User: An exposed loop aspartate, set between a threonine and a glycine, marks an acidic site on a discoidin domain-containing protein from Planctomycetota.

The target sequence is: MRRGTCLTTFGLMTAMLVGLAQAQEGLKPIEIKLPKPVFIGTPKNIPPGTTVEKETGKPRPPFMAPEGTTNVAAKKPVTSSCQEPIIGDLELVTDGDKEATDGSYVELPPGLQHVQLDLKADYSIYAIVVWHYHMDPRVYRDVVVQVADDADFISNVRTLFNNDHDNSAGLGIGKEREYFDTYEGRLIDAKGIKTRYVRLYSKGSTANDRNHYIEVEVYGKPTK

The starting minibinder is: SSKNYTPGERVAMIAELRARLERIFRRTVKKLRRLAAENGGTPSREDFNRQVRKFRNYAERLVRKYPAFAPQVREIADALVAEFYAIFGMQ

The two are predicted to dock like this:
């Protein structure tokens, strides 16, 4: 006999359900629209000692984030260490075209390069997904992903991913494994960090010393 | 240099490379029209030259990837470059 009076029980349960719904408002899989899969084979000419993330043969597990998380990088401004890419224009990095075609990518010069996104506001960001050049079998080493409070990357700089094991990029020694770039992109857990600016460094790949970006997506929500 | 193409495969590949170049050409025309609007109706010589150079860089990347088709890629790219000059009235 657990039912009190209808009015008291209903009022309490309604308040509890509203509070529980808010407290149980939770994590949902983010919806990443993937490009068409392409057969790219196994990477070749991997230098000895490279420790690549192992392929599982299975799709990436769903990434869970708060309800309402969306790609907040879409169409946002992009700057770079090289403002005039060898191929393409920087706007391709956030233009939403991540198909493995020749018209969807930028090519930056050899050496350490970066692309930088201005989200135009502070966001709580949960995932960053990068597609470099998933048309060929490539392994990416010396990738560093950072966030900061200012466009010059002076204030509150935090590193979200670093697979540069020998500090050849000069941004610290990282512990993340090198990764194979596929149509799924490389997802980086951003852990709900609050930021306006996102910067991705790279220094070539196993294919060559040039730097390629097809798309960068940032999954987040506005801050309060 | 290790890939041999049948005559049918060559025809199909040339058509594909043409389609890729034409896609980039159309994107470049769109970019140049935006730059023209920002510059009183005609792109600056510097902007035009930069966009043509980027297009040629892309064409040469196709040549490096598909060396068996280098003459065809360059011929198509040259024709499309001539179209850039005609569309925008450059000399």
């Amino acid at each position: 006999m657990r039912r009190g009076t209808c009015l008291t029980t209903f009022g309490l349960m309604t308040a509890m359900l509203v509070g529980l719904a808010q407290a149980q408002e939770g994590l949902k899989p983010i919806e990443i629209k993937l490009p068409k899969p392409v057969f790219i084979g196994t990477p070749k000419n991997i230098p000895p000692g490279t420790t690549v993330e192992k392929e599982t043969g299975k799709p990436r597990p769903p990434f869970m984030a708060p309800e309402g998380t969306t790609n907040v990088a879409a169409k946002k401004p992009v700057t770079s260490s090289c403002q005039e890419p060898i191929i393409g224009d920087l706007e391709l990095v956030t233009d939403g075209d991540k198909e493995a075609t020749d018209g969807s990518y930028v090519e930056l010069p050899p050496g350490l390069q970066h692309v930088q996104l201005d989200l135009k506001a502070d966001y709580s960001i949960y995932a960053i997904v990068v597609w470099h050049y998933h048309m060929d079998p490539r392994v990416y080493r010396d990738v560093v992903v950072q966030v900061a409070d200012d466009a010059d990357f002076i204030s509150n700089v935090r590193t979200l991913f670093n697979n540069d094991h020998d500090n050849s990029a000069g941004l610290g020694i990282g512990k993340e494994r090198e990764y194979f770039d596929t149509y799924e992109g490389r997802l980086i857990d951003a852990k709900g960090i609050k930021t306006r600016y996102v910067r991705l460094y790279s220094k070539g790949s196993t294919a060559n010393d040039r730097n390629h970006y097809i798309e960068v997506e940032v999954y987040g929500k506005p801050t309060k | 240099s290790s890939k041999n193409y049948t005559p049918g495969e060559r025809v199909a590949m040339i058509a594909e490379l043409r389609a890729r170049l034409e896609r980039i050409f159309r994107r470049t025309v769109k970019k140049l029209r935006r730059l023209a609007a920002e510059n009183g109706g005609t792109p600056s010589r510097e902007d035009f030259n930069r966009q043509v150079r980027k297009f040629r860089n892309y064409a040469e990347r196709l040549v490096r990837k598909y060396p068996a088709f280098a003459p065809q890629v360059r011929e198509i790219a040259d024709a499309l470059v001539a179209e850039f000059y005609a569309i925008f009235g450059m000399q």

How do they meet?

Advisor: That aspartate is the target's Asp102, and both contacting helices of the binder reach it. Helix 1 also faces the target's Asp89, Glu91 and Asp97, while helix 2 runs along the loop from Glu84 to Asp89. All structures here are predicted, and each effect on binding comes from a calculation, not an experiment.

User: How does a candidate with Lys31→Gly and Arg34→Asn in helix 1 fare?

Advisor: It underperforms the start in silico. Lys31 and Arg34 form salt bridges with the target's Asp89 and Glu91, respectively, and without them the binder cannot be placed reliably. Lost charge pairing is a likely cause, though the two effects cannot be separated.

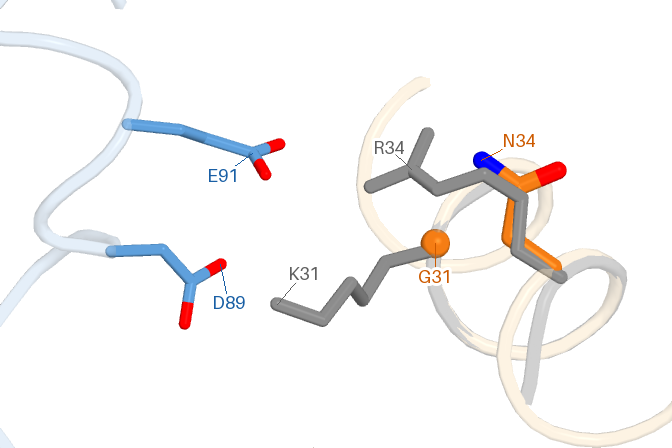
Lys31→Gly and Arg34→Asn on the earlier pose, with old side chains gray, new ones orange and target Asp89 and Glu91 blue. Here and below, any dashes link polar atoms that lie close in one sampled model; only those that persist from model to model count as bonds in the text.

User: What about Ile24→Leu, in the same helix?

Advisor: This is a better predicted binder and becomes the running best. Isoleucine rests against the target's Gly103, whereas leucine only grazes Asp102 and Gly103. The binder's Gln51 gains a hydrogen bond to target Asp89, but leucine's own contacts do not explain the improvement.

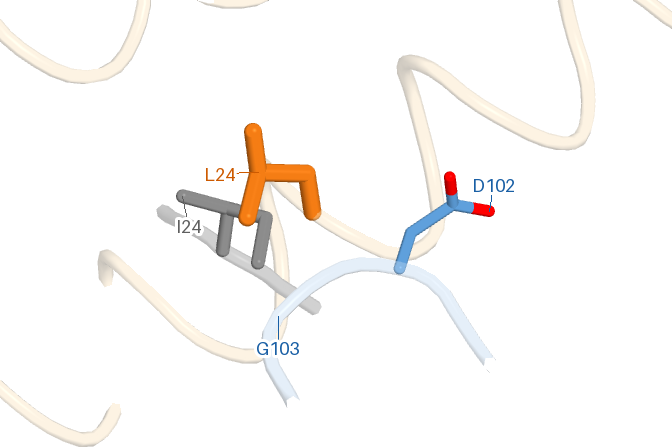
Ile24→Leu beside target Asp102 and Gly103.

User: And Arg27→Met, a turn further along?

Advisor: Predicted binding is far weaker. Arg27 pairs with the target's Asp97 and lies against Gly103, hydrogen-bonding to its backbone. Methionine can supply neither polar interaction, which may be why no dependable pose emerges.

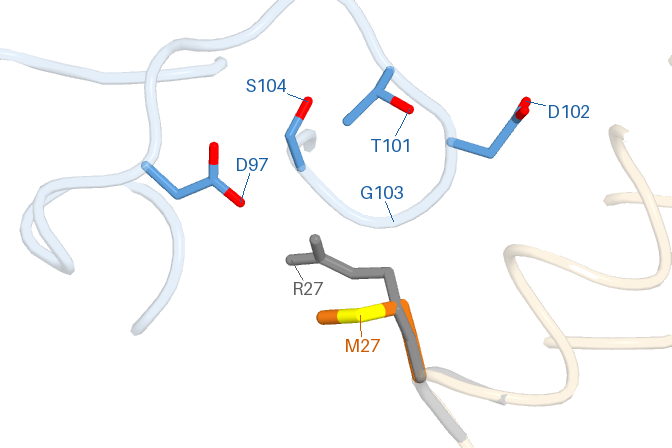
Arg27→Met on the earlier pose, near target Asp97 and Gly103.

User: What does Lys54→Leu do in helix 2?

Advisor: It makes a much poorer predicted binder. Lys54 bridges the target's Glu84 and Asp89 and donates hydrogen bonds to the backbone of Pro85 and Gly88. Leucine has no charged tip to offer these oxygens, and the candidate's placement is uncertain.

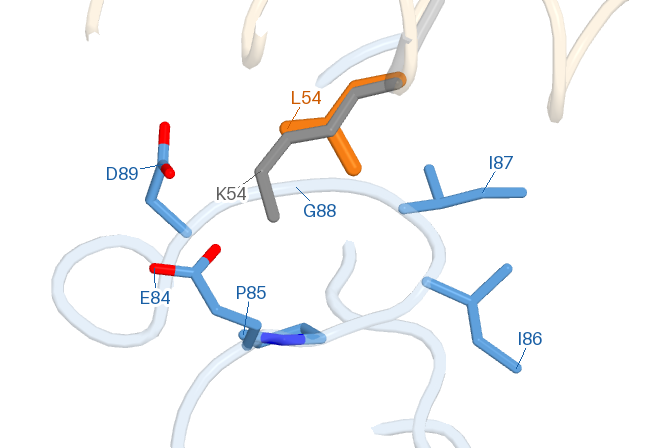
Lys54→Leu on the earlier pose, along the target stretch from Glu84 to Asp89.

User: How about Lys31→His?

Advisor: The candidate underperforms badly in silico. In the running best, Lys31 reaches both Asp89 and Glu91 of the target. Histidine is shorter and mostly neutral, so it probably cannot sustain those salt bridges, and its contacts remain unresolved.

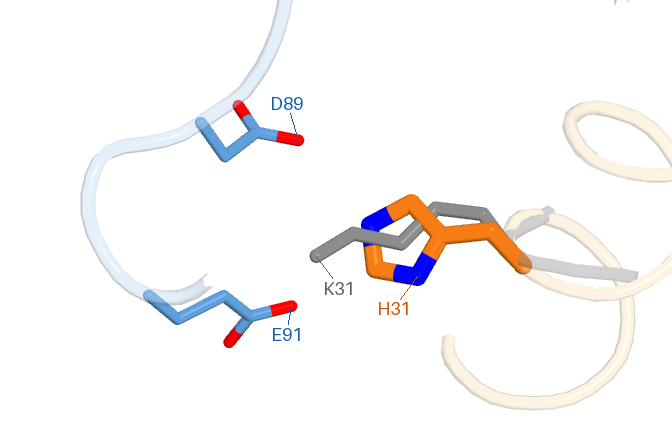
Lys31→His on the earlier pose, near target Asp89 and Glu91.

User: What happens with Arg27→Tyr?

Advisor: It is predicted to bind far more weakly. The charge that pairs with target Asp97 is gone, and the modelled arrangement is unreliable. Together with methionine, this suggests that bulk cannot stand in for arginine's charged group.

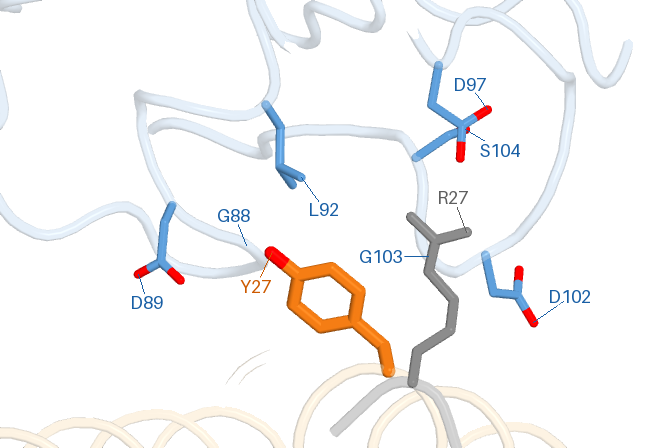
Arg27→Tyr among target residues including Asp89, Asp97 and Gly103.

User: And Tyr58→Trp, in helix 2?

Advisor: A far poorer predicted binder results. Tyr58 nestles against the target's Ile87, Asp102 and Tyr105 and hydrogen-bonds to Asp102. The larger indole may not fit there, although there is no trustworthy pose to confirm it.

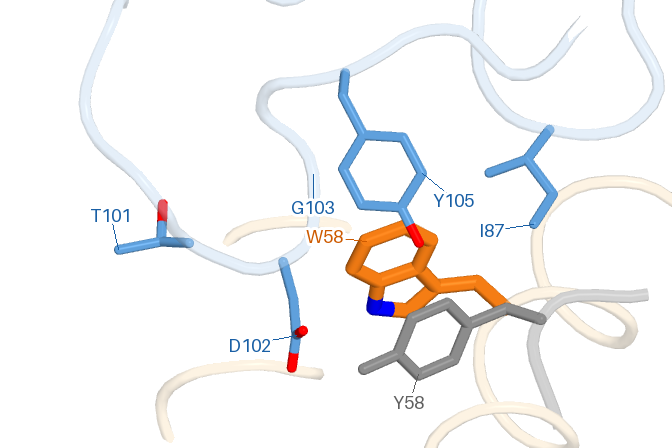
Tyr58→Trp near target Ile87, Asp102 and Tyr105.

User: What comes of Leu24→Glu?

Advisor: In silico, it underperforms by a wide margin. Leucine brushes the target's Asp102 and Gly103, while the glutamate candidate has no well-defined placement. A carboxylate this close to Asp102 would plausibly be repelled.

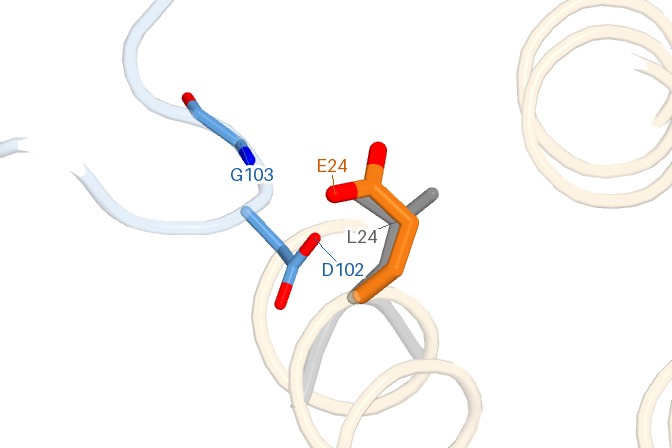
Leu24→Glu on the earlier pose, beside target Asp102 and Gly103.

User: How does Tyr58→Phe compare?

Advisor: It is predicted to bind much more tightly and joins Leu24 in the running best. Phenylalanine stays against target Asp102 but gives up the hydrogen bond and the contacts with Ile87 and Tyr105. These losses do not explain the gain. Perhaps burying tyrosine's hydroxyl costs more than its hydrogen bond repays.

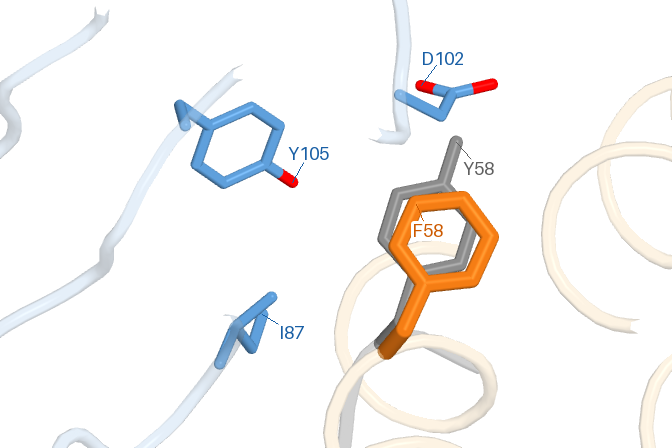
Tyr58→Phe with target Ile87, Asp102 and Tyr105.

User: What about Leu24→His together with Arg53→Asn in helix 2?

Advisor: The pair underperforms the running best in silico. His24 settles against target Gly103, and position 53 loses its faint touch on target Glu84. The binder's Arg23 and Arg27 gain polar contacts with Asp102, so the contacts give no clear reason, and neither substitution can be blamed alone.

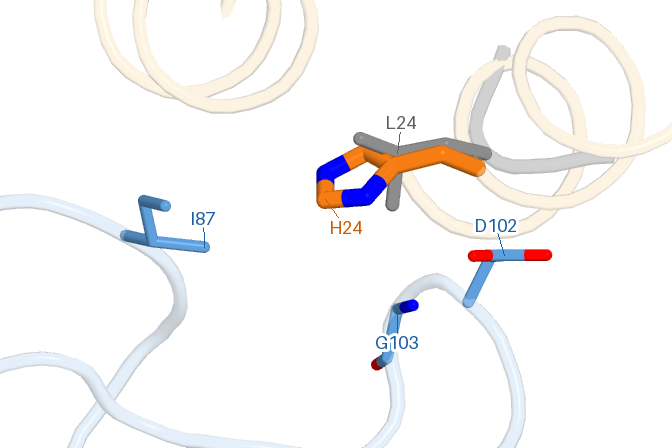
Leu24→His near target Ile87, Asp102 and Gly103.

User: And Asn57→Tyr, also in helix 2?

Advisor: Binding is predicted to be much weaker. Asn57 touches the target's Ile86 and hydrogen-bonds to its backbone, while tyrosine covers Ile86 and Ile87 without that bond. The binder's Arg61 also leaves target Tyr133 and approaches the like-charged Arg210. Added nonpolar contact apparently cannot offset these changes.

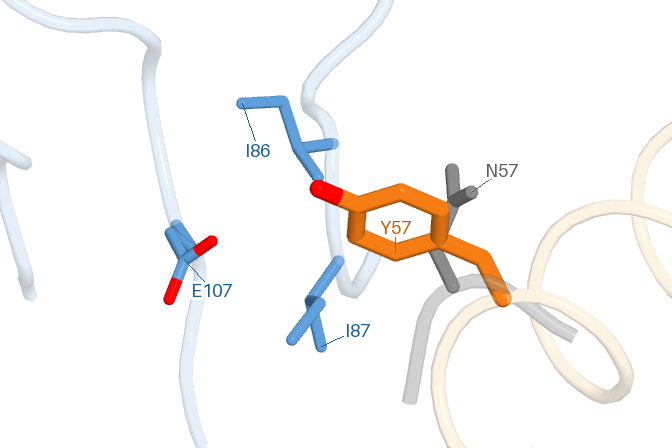
Asn57→Tyr near target Ile86, Ile87 and Glu107.

User: What does Lys54→Phe give?

Advisor: It gives a poorer predicted binder. Lysine's salt bridges and backbone hydrogen bonds disappear, and the binder docks differently, with the ring against the target's Ile87, Gly88, Leu92, Asp102 and Gly103. As with leucine, a hydrophobic side chain seems unable to replace the polar network.

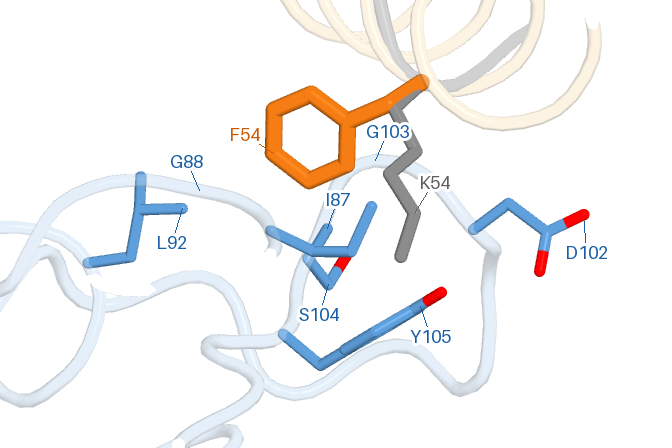
Lys54→Phe with the old binder laid onto the new pose, near target Ile87, Leu92 and Asp102.

User: How does Phe58→Ile fare?

Advisor: It is predicted to bind more weakly. Isoleucine keeps the contact with target Asp102 and adds Ile87, so touching more residues is not enough. A flat ring may fit better, and β-branched side chains are generally less comfortable in helices.

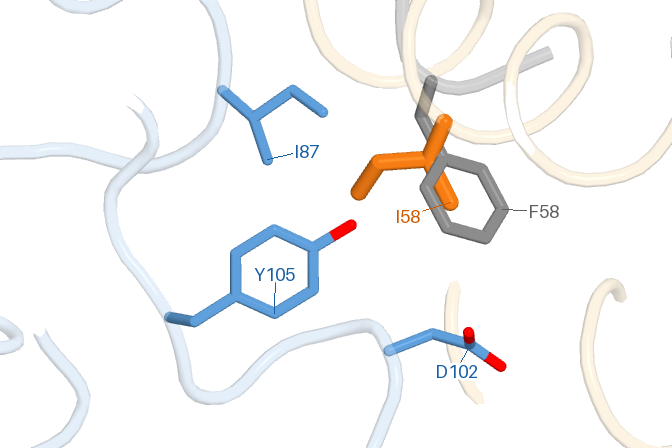
Phe58→Ile with target Ile87, Asp102 and Tyr105.

User: And Lys31→Tyr?

Advisor: This candidate underperforms in silico. Tyrosine lies against the target's Asp89 and Glu91 but cannot form lysine's salt bridges. Like the glycine and histidine candidates, it points to a preference for positive charge here.

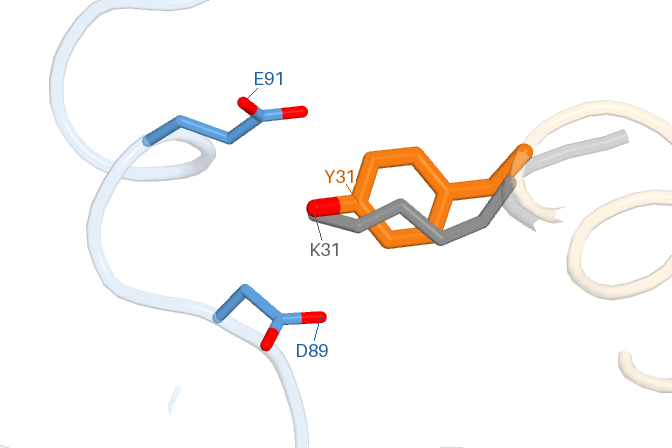
Lys31→Tyr beside target Asp89 and Glu91.

User: What about Leu24→Val with Arg64→Glu in helix 2?

Advisor: The candidate outperforms the running best in silico, and both substitutions are kept. Valine sits against target Asp102, which leucine only skims. Arg64 lies near the target's like-charged Arg210, and glutamate turns that encounter into a salt bridge. The binder's Arg23 also gains a salt bridge to Asp102, while its Arg61 trades target Tyr133 for Arg210. The charge reversal is a plausible contributor, but neither substitution is assessed alone.

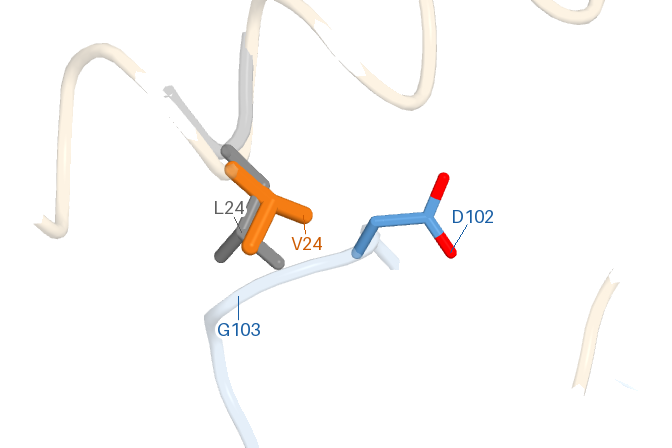
Leu24→Val beside target Asp102 and Gly103.

User: Which design ranks highest overall?

Advisor: The one carrying Ile24→Val, Tyr58→Phe and Arg64→Glu, which is predicted to bind far more tightly than the start and has a confidently modelled interface.

Its sequence is: SSKNYTPGERVAMIAELRARLERVFRRTVKKLRRLAAENGGTPSREDFNRQVRKFRNFAERLVEKYPAFAPQVREIADALVAEFYAIFGMQ

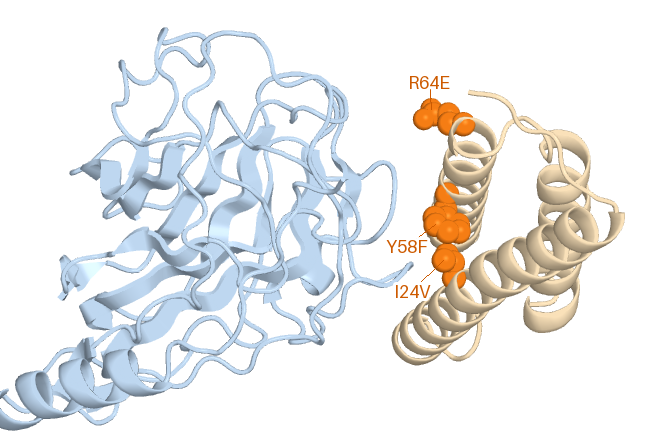
The final complex, with the target pale blue, the binder pale orange and the side chains that differ from the start as orange spheres.

User: What does this target want from a binder?

Advisor: The predictions favor long, positive side chains facing its acidic residues: binder Arg27 at target Asp97, Lys31 at Asp89 and Glu91, and Lys54 at Asp89 and the Gly88 backbone. The binder's Arg20, Arg23, Arg34 and Arg50 add salt bridges, as does Arg61 with target Glu107, though none is varied alone. Charge appears best matched locally, since Glu64 faces the target's Arg210.

Against target Asp102, the predictions favor a modest aliphatic residue at binder position 24 and phenylalanine at 58, while asparagine at 57 holds the target's Ile86 backbone. They disfavor neutral replacements at 27, 31 and 54, an acid at 24, tyrosine at 57, and a larger ring, a hydroxyl or a branched chain in place of Phe58.